# Fitting a nanobody to a BRCT domain of PAX-interacting protein 1

An aspartate on one helix of this BRCT domain, from mouse PAX-interacting protein 1, is ringed by a tyrosine, an isoleucine and arginines of the starting nanobody. It marks where the acidic part of the site meets a hydrophobic surface rich in leucine. All structures and effects on binding described here are computed, not measured in a laboratory.

Target sequence: PGGKPCSQHIISVTGFVDNDRDDLKLMAYLAGAKYTGYLCRSNTVLICKEPSGLKYEKAKEWRIPCVNAQWLGDILLGNFEALRQVQYS

Starting nanobody: DVQLQASGGGSVQAGGSLRLSCVASQNGLRMPLEGWYRQVPGSQRERVALIANKITDWAGSVEGRFTISRDNAKNSIYLQMNNLKPEDSAVYYCRAIRGEPYWGQGTQVTVSS

Co-folded model of the target and the binder:
């Protein structure tokens, strides 16, 4: 449980640029998740900087959980209660 | 509220070494991802080295001459820079990432030929 807590997740992100996005991608991989640059119906979570934008609206339409970047940070610190949270729903 | 204090910059001739230090104000708390970035005027900050904590034991640097390390007792990270070149001259920033990133004040590194 300490090494791959997000192994069942396919993560996309929205609202992050350059270094912030690259860091989130690395964090996703370290947590064991798959990462996509686009949002598809197969994605299991969307990490949002803001609850806005096209990806966010599609995630809501497709009922994909939307969370903030702290969600992933908390998981990497071993705080697995974060896996049950939805921040922007 | 996390404050980051970077130090260890300075002037050095090409071929020299410097060790940068960054201490976080929040006692006992480790960030999941911490590291160093650098910036020359007119460019975006670029990643130099990152280190992960807690559930994974990972560290990486974009440059083989540079090594990142952490001292958990001091809540600090370090960047050892060897065989410095003039192109390494930049303001070096430490960064801590828990969700929203935290930036320290920069420390200037100047390498003369």
């Amino acid at each position: 449980p300490g090494g791959k807590p997000c192994s069942q997740h396919i993560i996309s992100v929205t609202g992050f640029v350059d270094n912030d996005r690259d860091d989130l991608k690395l964090m996703a991989y370290l947590a064991g998740a798959k990462y996509t640059g686009y949002l598809c119906r197969s994605n299991t979570v969307l990490i949002c900087k803001e609850p806005s934008g096209l990806k966010y609206e599609k995630a809501k339409e497709w009922r994909i959980p939307c969370v903030n970047a702290q969600w992933l940070g908390d998981i990497l610190l071993g705080n697995f209660e974060a896996l049950r949270q939805v921040q922007y729903s | 509220d996390v404050q980051l204090q970077a130090s260890g910059g300075g002037s050095v001739q090409a071929g020299g070494s410097l060790r940068l230090s960054c201490v976080a104000s929040q006692n006992g708390l480790r960030m999941p991802l911490e590291g160093w970035y650098r910036q020359v005027p007119g460019s975006q900050r670029e990643r130099v080295a990152l280190i992960a904590n807690k559930i994974t034991d990972w560290a990486g640097s974009v440059e083989g001459r540079f090594t990142i390390s952490r001292d958990n007792a001091k809540n600090s990270i370090y960047l050892q820079m060897n065989n410095l070149k003039p192109e390494d001259s930049a303001v070096y920033y430490c960064r801590a990432i828990r969700g929203e990133p935290y930036w320290g004040q920069g420390t200037q590194v100047t390498v003369s030929s």

Numbering runs sequentially along each chain and follows no antibody scheme. The central aspartate is the target's Asp23. Each candidate carries one mutation in the nanobody and is compared with the parent, the best design up to that point.

## 1. Leu33→Thr

The binder's Leu33, in CDR1, rests against the target's Leu26 and Met27. What happens with threonine there?

The candidate is predicted to bind more weakly, and no reliable pose emerges. A polar, β-branched side chain may suit this hydrophobic patch poorly.

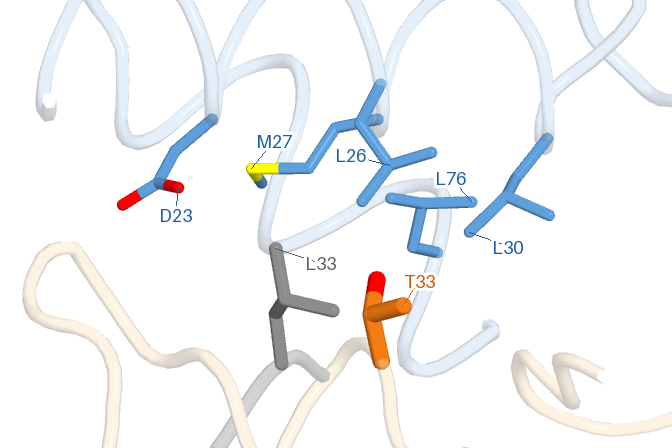
Leu33→Thr near the target's Leu26 and Met27, with the old side chain gray, the new one orange and target residues blue. Each close-up shows one of several predicted models, with close polar atoms joined by dashes; the discussion ignores those that don't recur across predictions.

## 2. Leu50→Asn

Leu50 in the binder's CDR2 only grazes the target's Asp23 and Leu26. How does a polar residue of similar size fare?

It ranks worse, and the binder's placement becomes uncertain. Such light contacts do little to explain the loss.

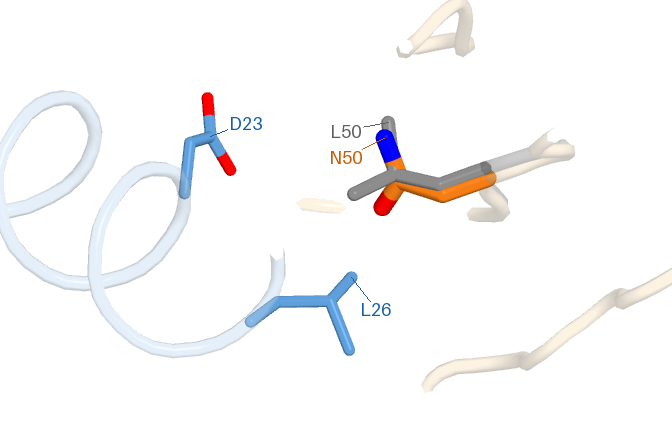
Leu50→Asn near the target's Asp23 and Leu26, with the candidate laid onto the parent's pose.

## 3. Arg95→Leu

From CDR3, the binder's Arg95 forms salt bridges with the target's Asp20 and Asp23. What does leucine do in its place?

The calculation disfavors it and finds no dependable pose. Leucine cannot pair with carboxylates, so the loss of charge pairing is the likely cause.

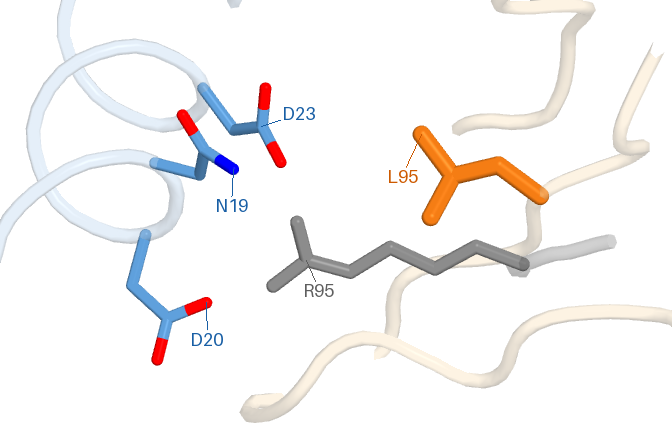
Arg95→Leu beside the target's Asn19, Asp20 and Asp23.

## 4. Asn53→Pro

The binder's Asn53, in CDR2, brushes the target's Leu76. How does the loop respond to proline?

The candidate underperforms in silico, with no trustworthy pose. Asparagine can adopt backbone angles that proline cannot, so the mutation may distort the loop.

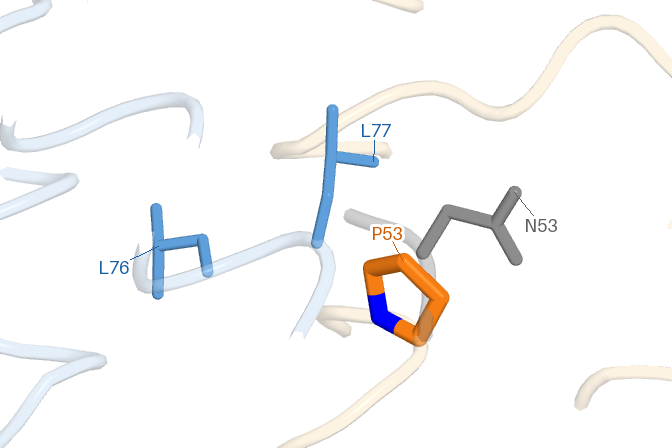
Asn53→Pro near the target's Leu76 and Leu77.

## 5. Gly99→Ser

Gly99 in the binder's CDR3 lightly touches the target's Ala69 and Gln70. What follows from adding a small side chain?

Serine is predicted to destabilize the complex, and the pose is left unresolved. The loop may need glycine's flexibility or its close approach to the helix.

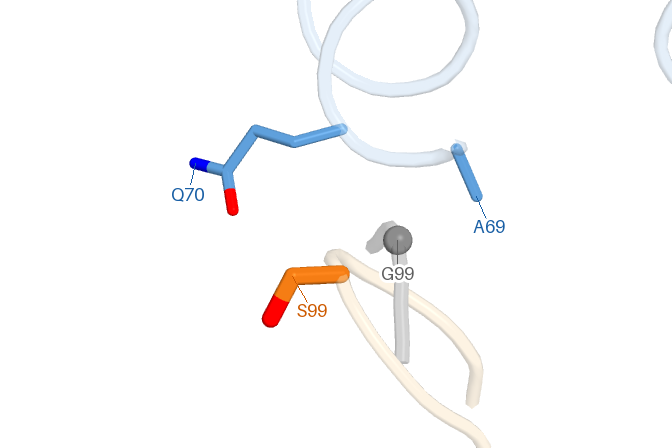
Gly99→Ser beside the target's Ala69 and Gln70.

## 6. Pro32→Leu

In CDR1, the binder's Pro32 sits against the target's Gly73, Leu76 and Leu77. How does a larger hydrophobic residue compare?

Leucine ranks worse and yields no reliable pose. The target's glycine lets the binder come close to this helix, and a longer side chain probably crowds the spot.

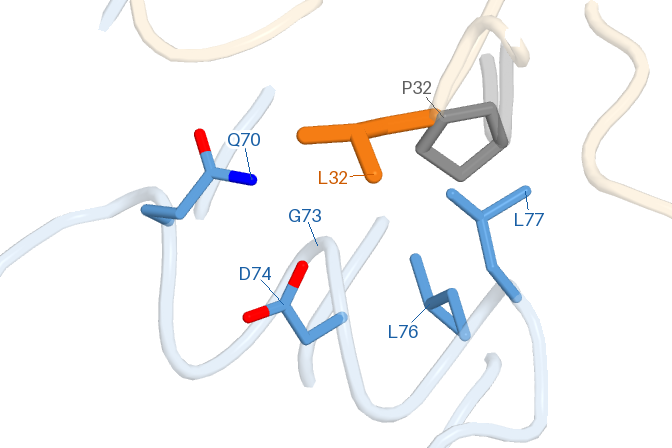
Pro32→Leu facing the target's Gly73, Leu76 and Leu77.

## 7. Pro101→Phe

The binder's Pro101, in CDR3, leans on the target's Asp20. What does an aromatic ring change?

This candidate is predicted to bind far more tightly and becomes the parent. Phe101 keeps the contact with the target's Asp20 and reaches its Phe16. The target's Asn19 also gains a backbone hydrogen bond from the binder's Arg95 and a contact with the binder's Trp103. The ring probably covers hydrophobic surface that proline cannot reach, helping to seat CDR3.

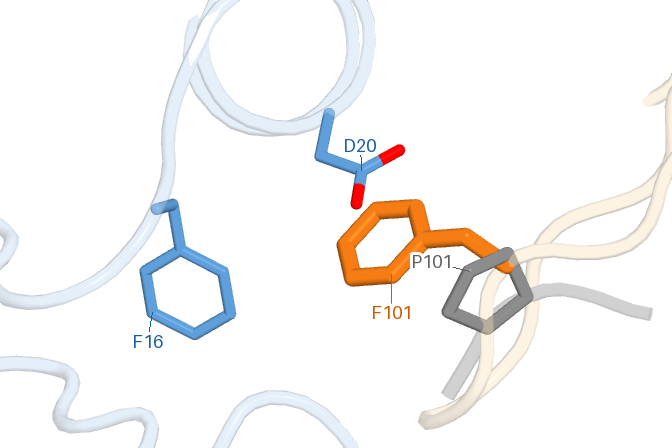
Pro101→Phe with the target's Phe16 and Asp20.

## 8. Pro32→Ala

In the new parent, the binder's Pro32 still meets the target's Gly73, Leu76 and Leu77. What happens with alanine?

The calculation favors it, and the parent now carries Pro32→Ala/Pro101→Phe. Ala32 stays against the target's Gly73 and Leu76 but leaves Leu77, while the binder's Leu33 gains a contact with the target's Asp23. Taken with the leucine result, this suggests a tight space where a small side chain lets CDR1 settle.

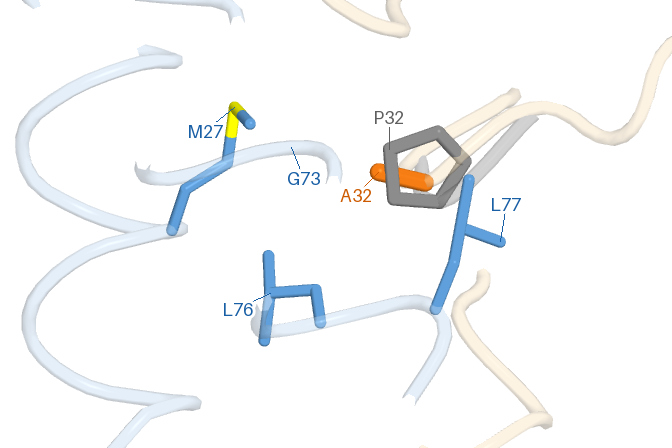
Pro32→Ala facing the target's Gly73, Leu76 and Leu77.

## 9. Glu34→Ile

The binder's Glu34, in CDR1, has no persistent contact with the target. What is the effect of isoleucine here?

Predicted binding is weaker. Ile34 has no lasting target contact either, but the binder's Leu33 loses the target's Asp23 and Leu26, while the backbone of the binder's Arg45 gains a hydrogen bond to the target's Asn19. The effect seems indirect, perhaps a shift in how CDR1 sits.

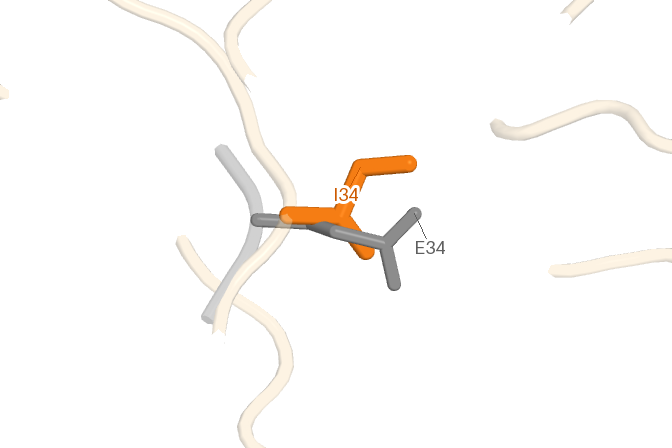
Glu34→Ile, with no target residue close enough to be drawn.

## 10. Arg30→Asp

Arg30 in the binder's CDR1 lies against the target's Leu77. How does a reversal of charge play out?

The candidate ranks about the same, so the parent stays. Asp30 only skims the target's Leu77, suggesting that neither this contact nor the positive charge contributes much.

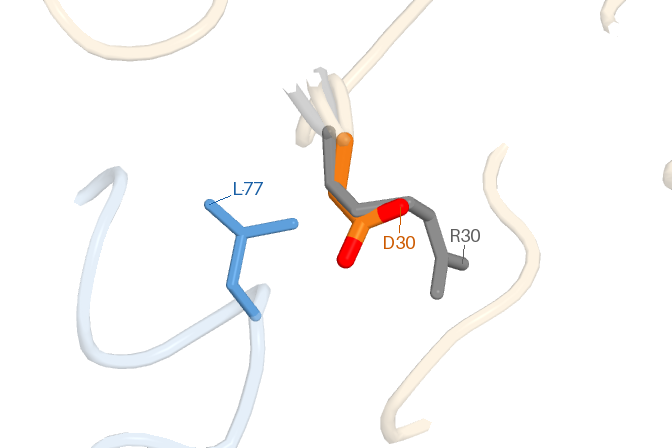
Arg30→Asp near the target's Leu77.

## 11. Lys54→Pro

The binder's Lys54, in CDR2, also rests on the target's Leu77. What does proline do at this point in the loop?

Predicted binding is essentially unchanged, and the parent is kept. Pro54 has no lasting target contact, but the binder's Asn53 takes over at the target's Leu77, and the binder's Thr56 hydrogen-bonds to the backbone of the target's Leu76. The binder's Leu33 and Ile55 lose the target's Asp23 and Phe80, respectively. Gains and losses appear to cancel.

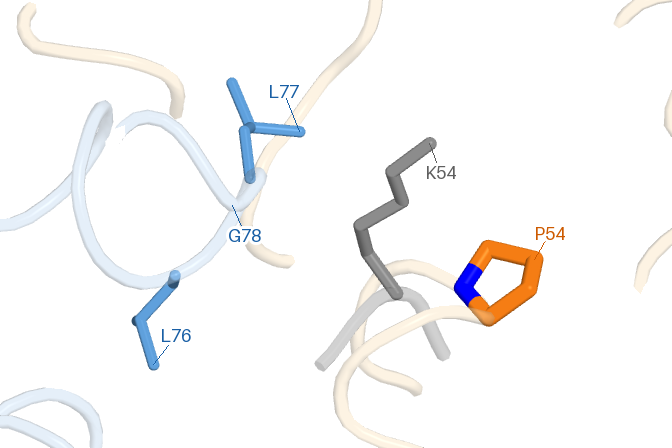
Lys54→Pro near the target's Leu76, Leu77 and Gly78.

## 12. Arg98→Gly

The binder's Arg98, in CDR3, lies along the target's Leu77; in the starting design it also touched the target's Gln70 and formed a salt bridge with Asp74. What if its side chain is removed?

The candidate ranks far worse. Gly98 makes only glancing contact with the target's Met27, Ala69, Gln70 and Gly73, and the binder's Leu33 loses the target's Asp23. Lost packing and a looser CDR3 may both contribute. The parent already lacks the salt bridge, so that is an unlikely explanation.

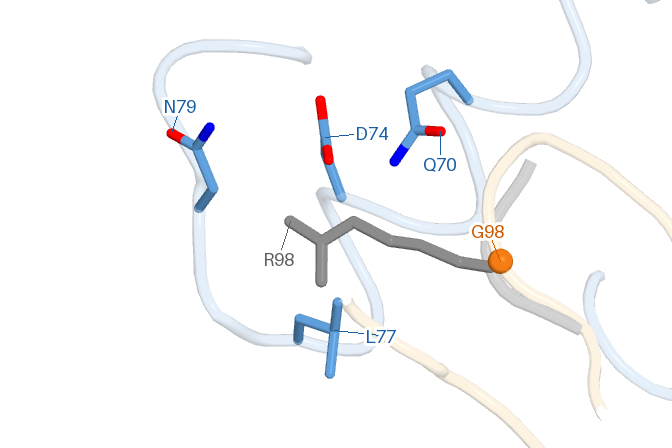
Arg98→Gly near the target's Gln70, Asp74 and Leu77.

## 13. Leu50→Asn

In the current parent, the binder's Leu50 sits against the target's Leu26. How does asparagine fare in this setting?

This time the calculation has no clear preference, and the parent remains. Asn50 keeps the contact, while the target's Asn19 gains a hydrogen bond to the backbone of the binder's Arg45 and a contact with the binder's Arg95. The same mutation ranked worse in the starting design, so a better anchored interface may be able to absorb it.

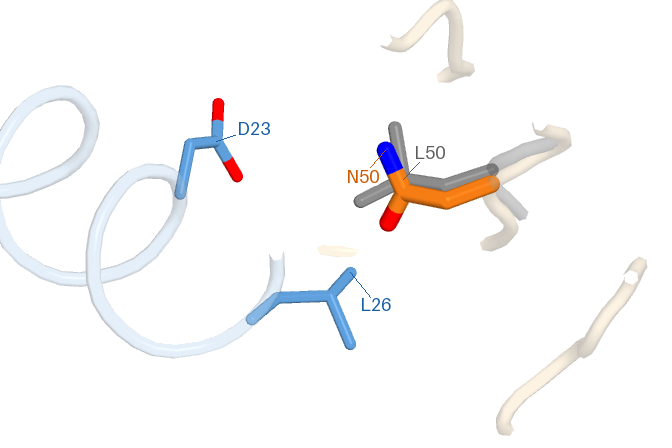
Leu50→Asn beside the target's Asp23 and Leu26.

## 14. Arg95→Glu

The binder's Arg95 now hydrogen-bonds to the backbone of the target's Asn19 as well as pairing with its Asp20 and Asp23. What does glutamate do here?

It is predicted to destabilize the complex greatly. Glu95 puts a negative charge close to both aspartates, probably turning attraction into repulsion. Together with the leucine result, this points to a need for positive charge.

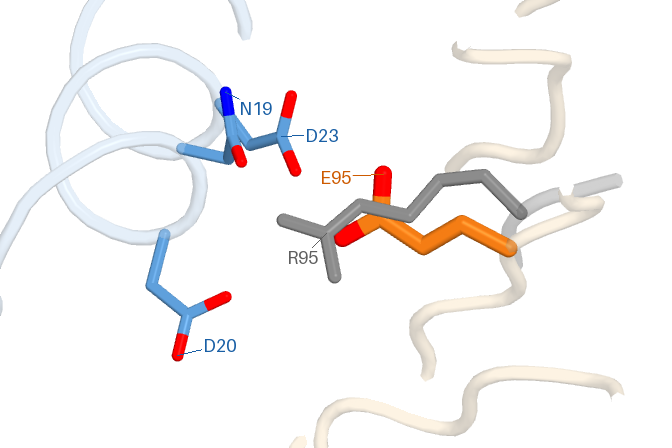
Arg95→Glu beside the target's Asn19, Asp20 and Asp23.

## 15. Phe101→His

In the current parent, the binder's Phe101 nestles among the target's Phe16, Asp20, Leu24 and Ala69. How does a different ring compare?

Histidine underperforms by a wide margin in silico, and no reliable pose is found. Its smaller, more polar ring is probably a poor match for this mostly hydrophobic pocket.

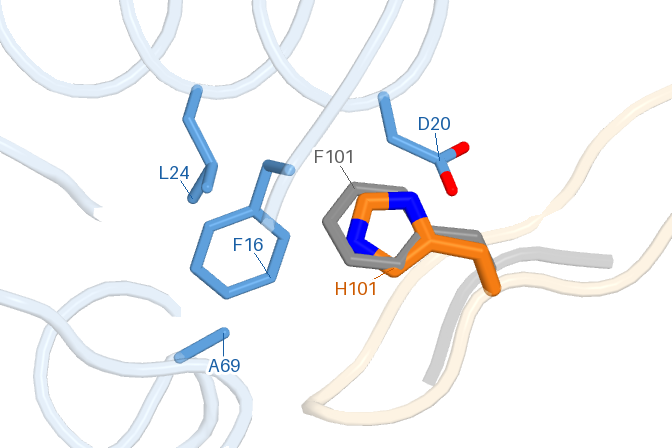
Phe101→His among the target's Phe16, Asp20, Leu24 and Ala69.

## 16. Leu33→Ala

The binder's Leu33 now touches the target's Asp23, Leu26 and Met27. What comes of trimming it to alanine?

The candidate ranks about level with the parent, which is retained. Ala33 keeps only the target's Met27, but the binder's Arg47, Leu50 and Asn53 pick up the target's Leu26, Asp23 and Gly2, respectively. Arg47 loses its hydrogen bond to the backbone of the target's Asp22, and the binder's Lys54 and Ile55 lose the target's Leu77 and Phe80.

Neighbors seem to compensate for the missing bulk. The earlier loss with threonine may therefore reflect its polarity or branching, or a less forgiving parent, more than its size.

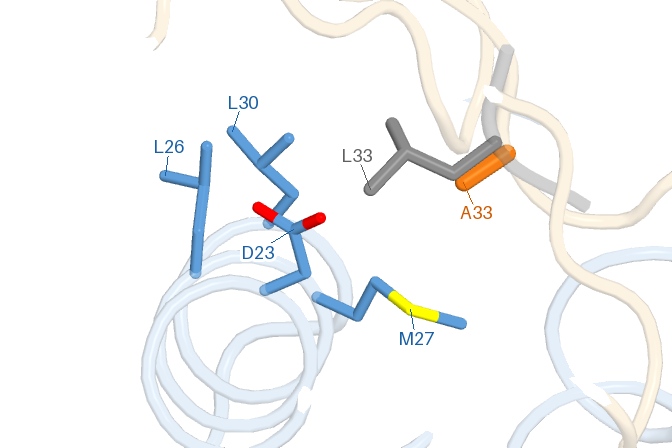
Leu33→Ala near the target's Asp23, Leu26 and Met27.

## 17. Phe101→Glu

The binder's Phe101 contacts the target's Asp20 alongside its Phe16, Leu24 and Ala69. How does an acidic side chain fare there?

Glutamate is predicted to bind far more weakly, with no dependable pose. It would place a charge in hydrophobic surroundings next to an aspartate. Like proline and histidine, it lacks the large nonpolar surface this pocket seems to prefer.

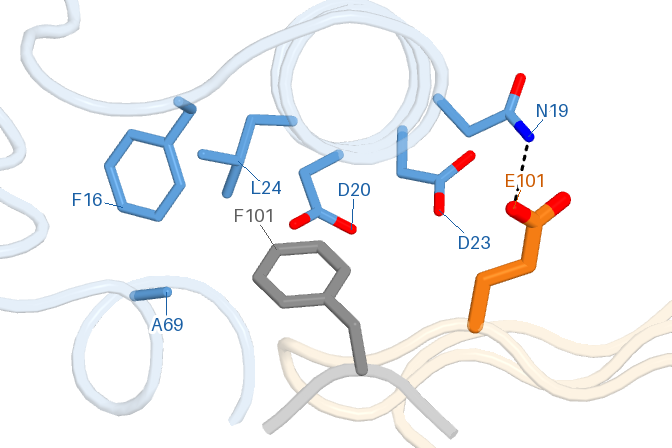
Phe101→Glu among the target's Phe16, Asp20, Leu24 and Ala69.

## 18. Gly99→Thr

The binder's Gly99 still just brushes the target's Ala69 and Gln70. What does threonine bring?

The calculation strongly disfavors it, even though Thr99 now rests against the target's Gln70. Serine also ranked worse, so the loop probably depends on glycine's backbone freedom or small size more than it benefits from extra contact.

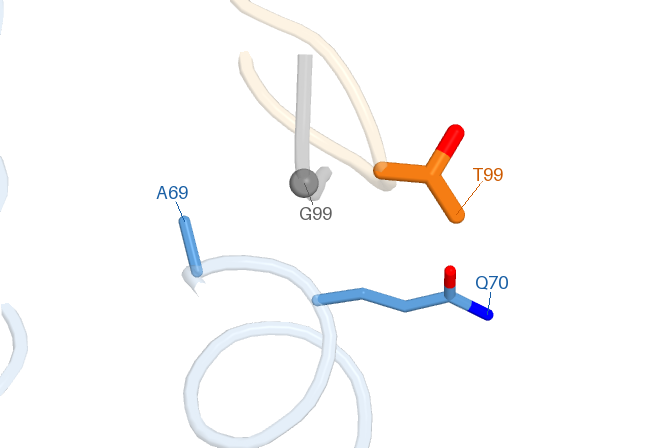
Gly99→Thr beside the target's Ala69 and Gln70.

## 19. Trp58→Phe

Trp58 in the binder's CDR2 covers the target's Leu26 and Leu30. What happens with a smaller aromatic residue?

The candidate ranks worse. Phe58 has no lasting target contact, and the binder's Arg47 loses both its salt bridge with the target's Asp23 and its hydrogen bond to the Asp22 backbone. The binder's Lys54 also leaves the target's Leu77. Tryptophan's reach probably helps hold this side of the interface in place.

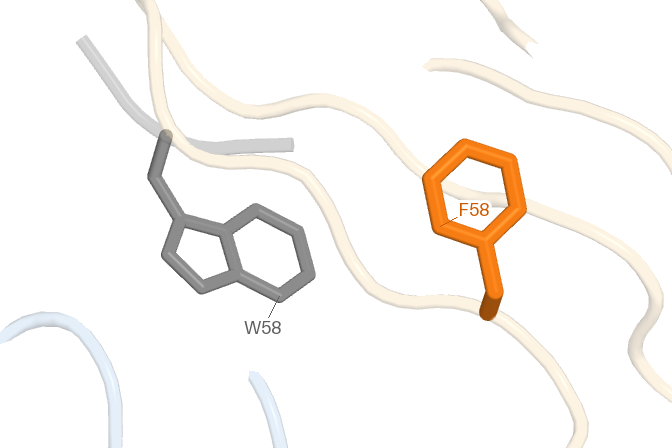
Trp58→Phe, with the parent laid onto the candidate's pose and no target residue close enough to be drawn.

## The resulting design

The best design overall is candidate 8, carrying Pro32→Ala/Pro101→Phe. It is predicted to bind far more tightly than the starting nanobody, and its interface is modelled with confidence.

Final nanobody: DVQLQASGGGSVQAGGSLRLSCVASQNGLRMALEGWYRQVPGSQRERVALIANKITDWAGSVEGRFTISRDNAKNSIYLQMNNLKPEDSAVYYCRAIRGEFYWGQGTQVTVSS

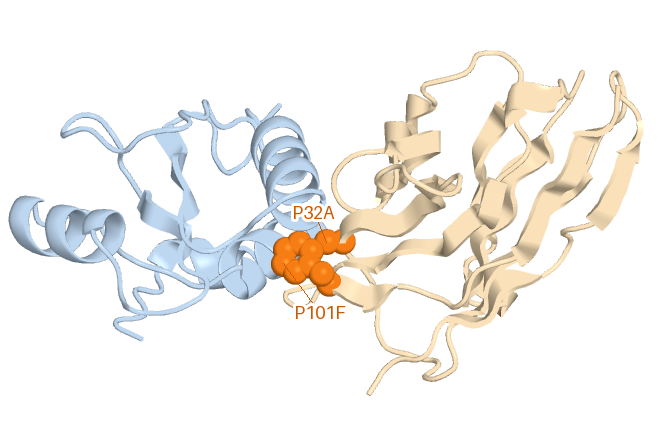
The whole final complex, with the target pale blue, the binder pale orange and the side chains of Pro32→Ala/Pro101→Phe as orange spheres.

## What this target wants from a binder

The predictions favor a large nonpolar ring at binder position 101, against the target's Phe16, Leu24 and Ala69, and a positive charge at position 95, facing the target's Asp20 and Asp23. The binder's framework residues Tyr37 and Arg47 add polar bonds to that same Asp23, though neither is varied here.

Along the hydrophobic surface, the calculation prefers a small binder residue at 32 against the target's Gly73 and Leu76, tryptophan at 58 over the target's Leu26 and Leu30, and the long side chain of arginine at 98 along the target's Leu77. It also favors keeping the binder's Gly99 and Glu34, probably for loop shape. In the improved design, binder positions 30, 33, 50 and 54 each tolerate the substitution tried, without predicted gain.

The predictions argue against leucine at binder position 32, isoleucine at 34, a smaller ring at 58, glycine at 98 and added side chains at 99, and, in the starting design, threonine at 33 and proline at 53. They strongly disfavor a polar residue at 101 and a negative charge facing the target's Asp20 and Asp23.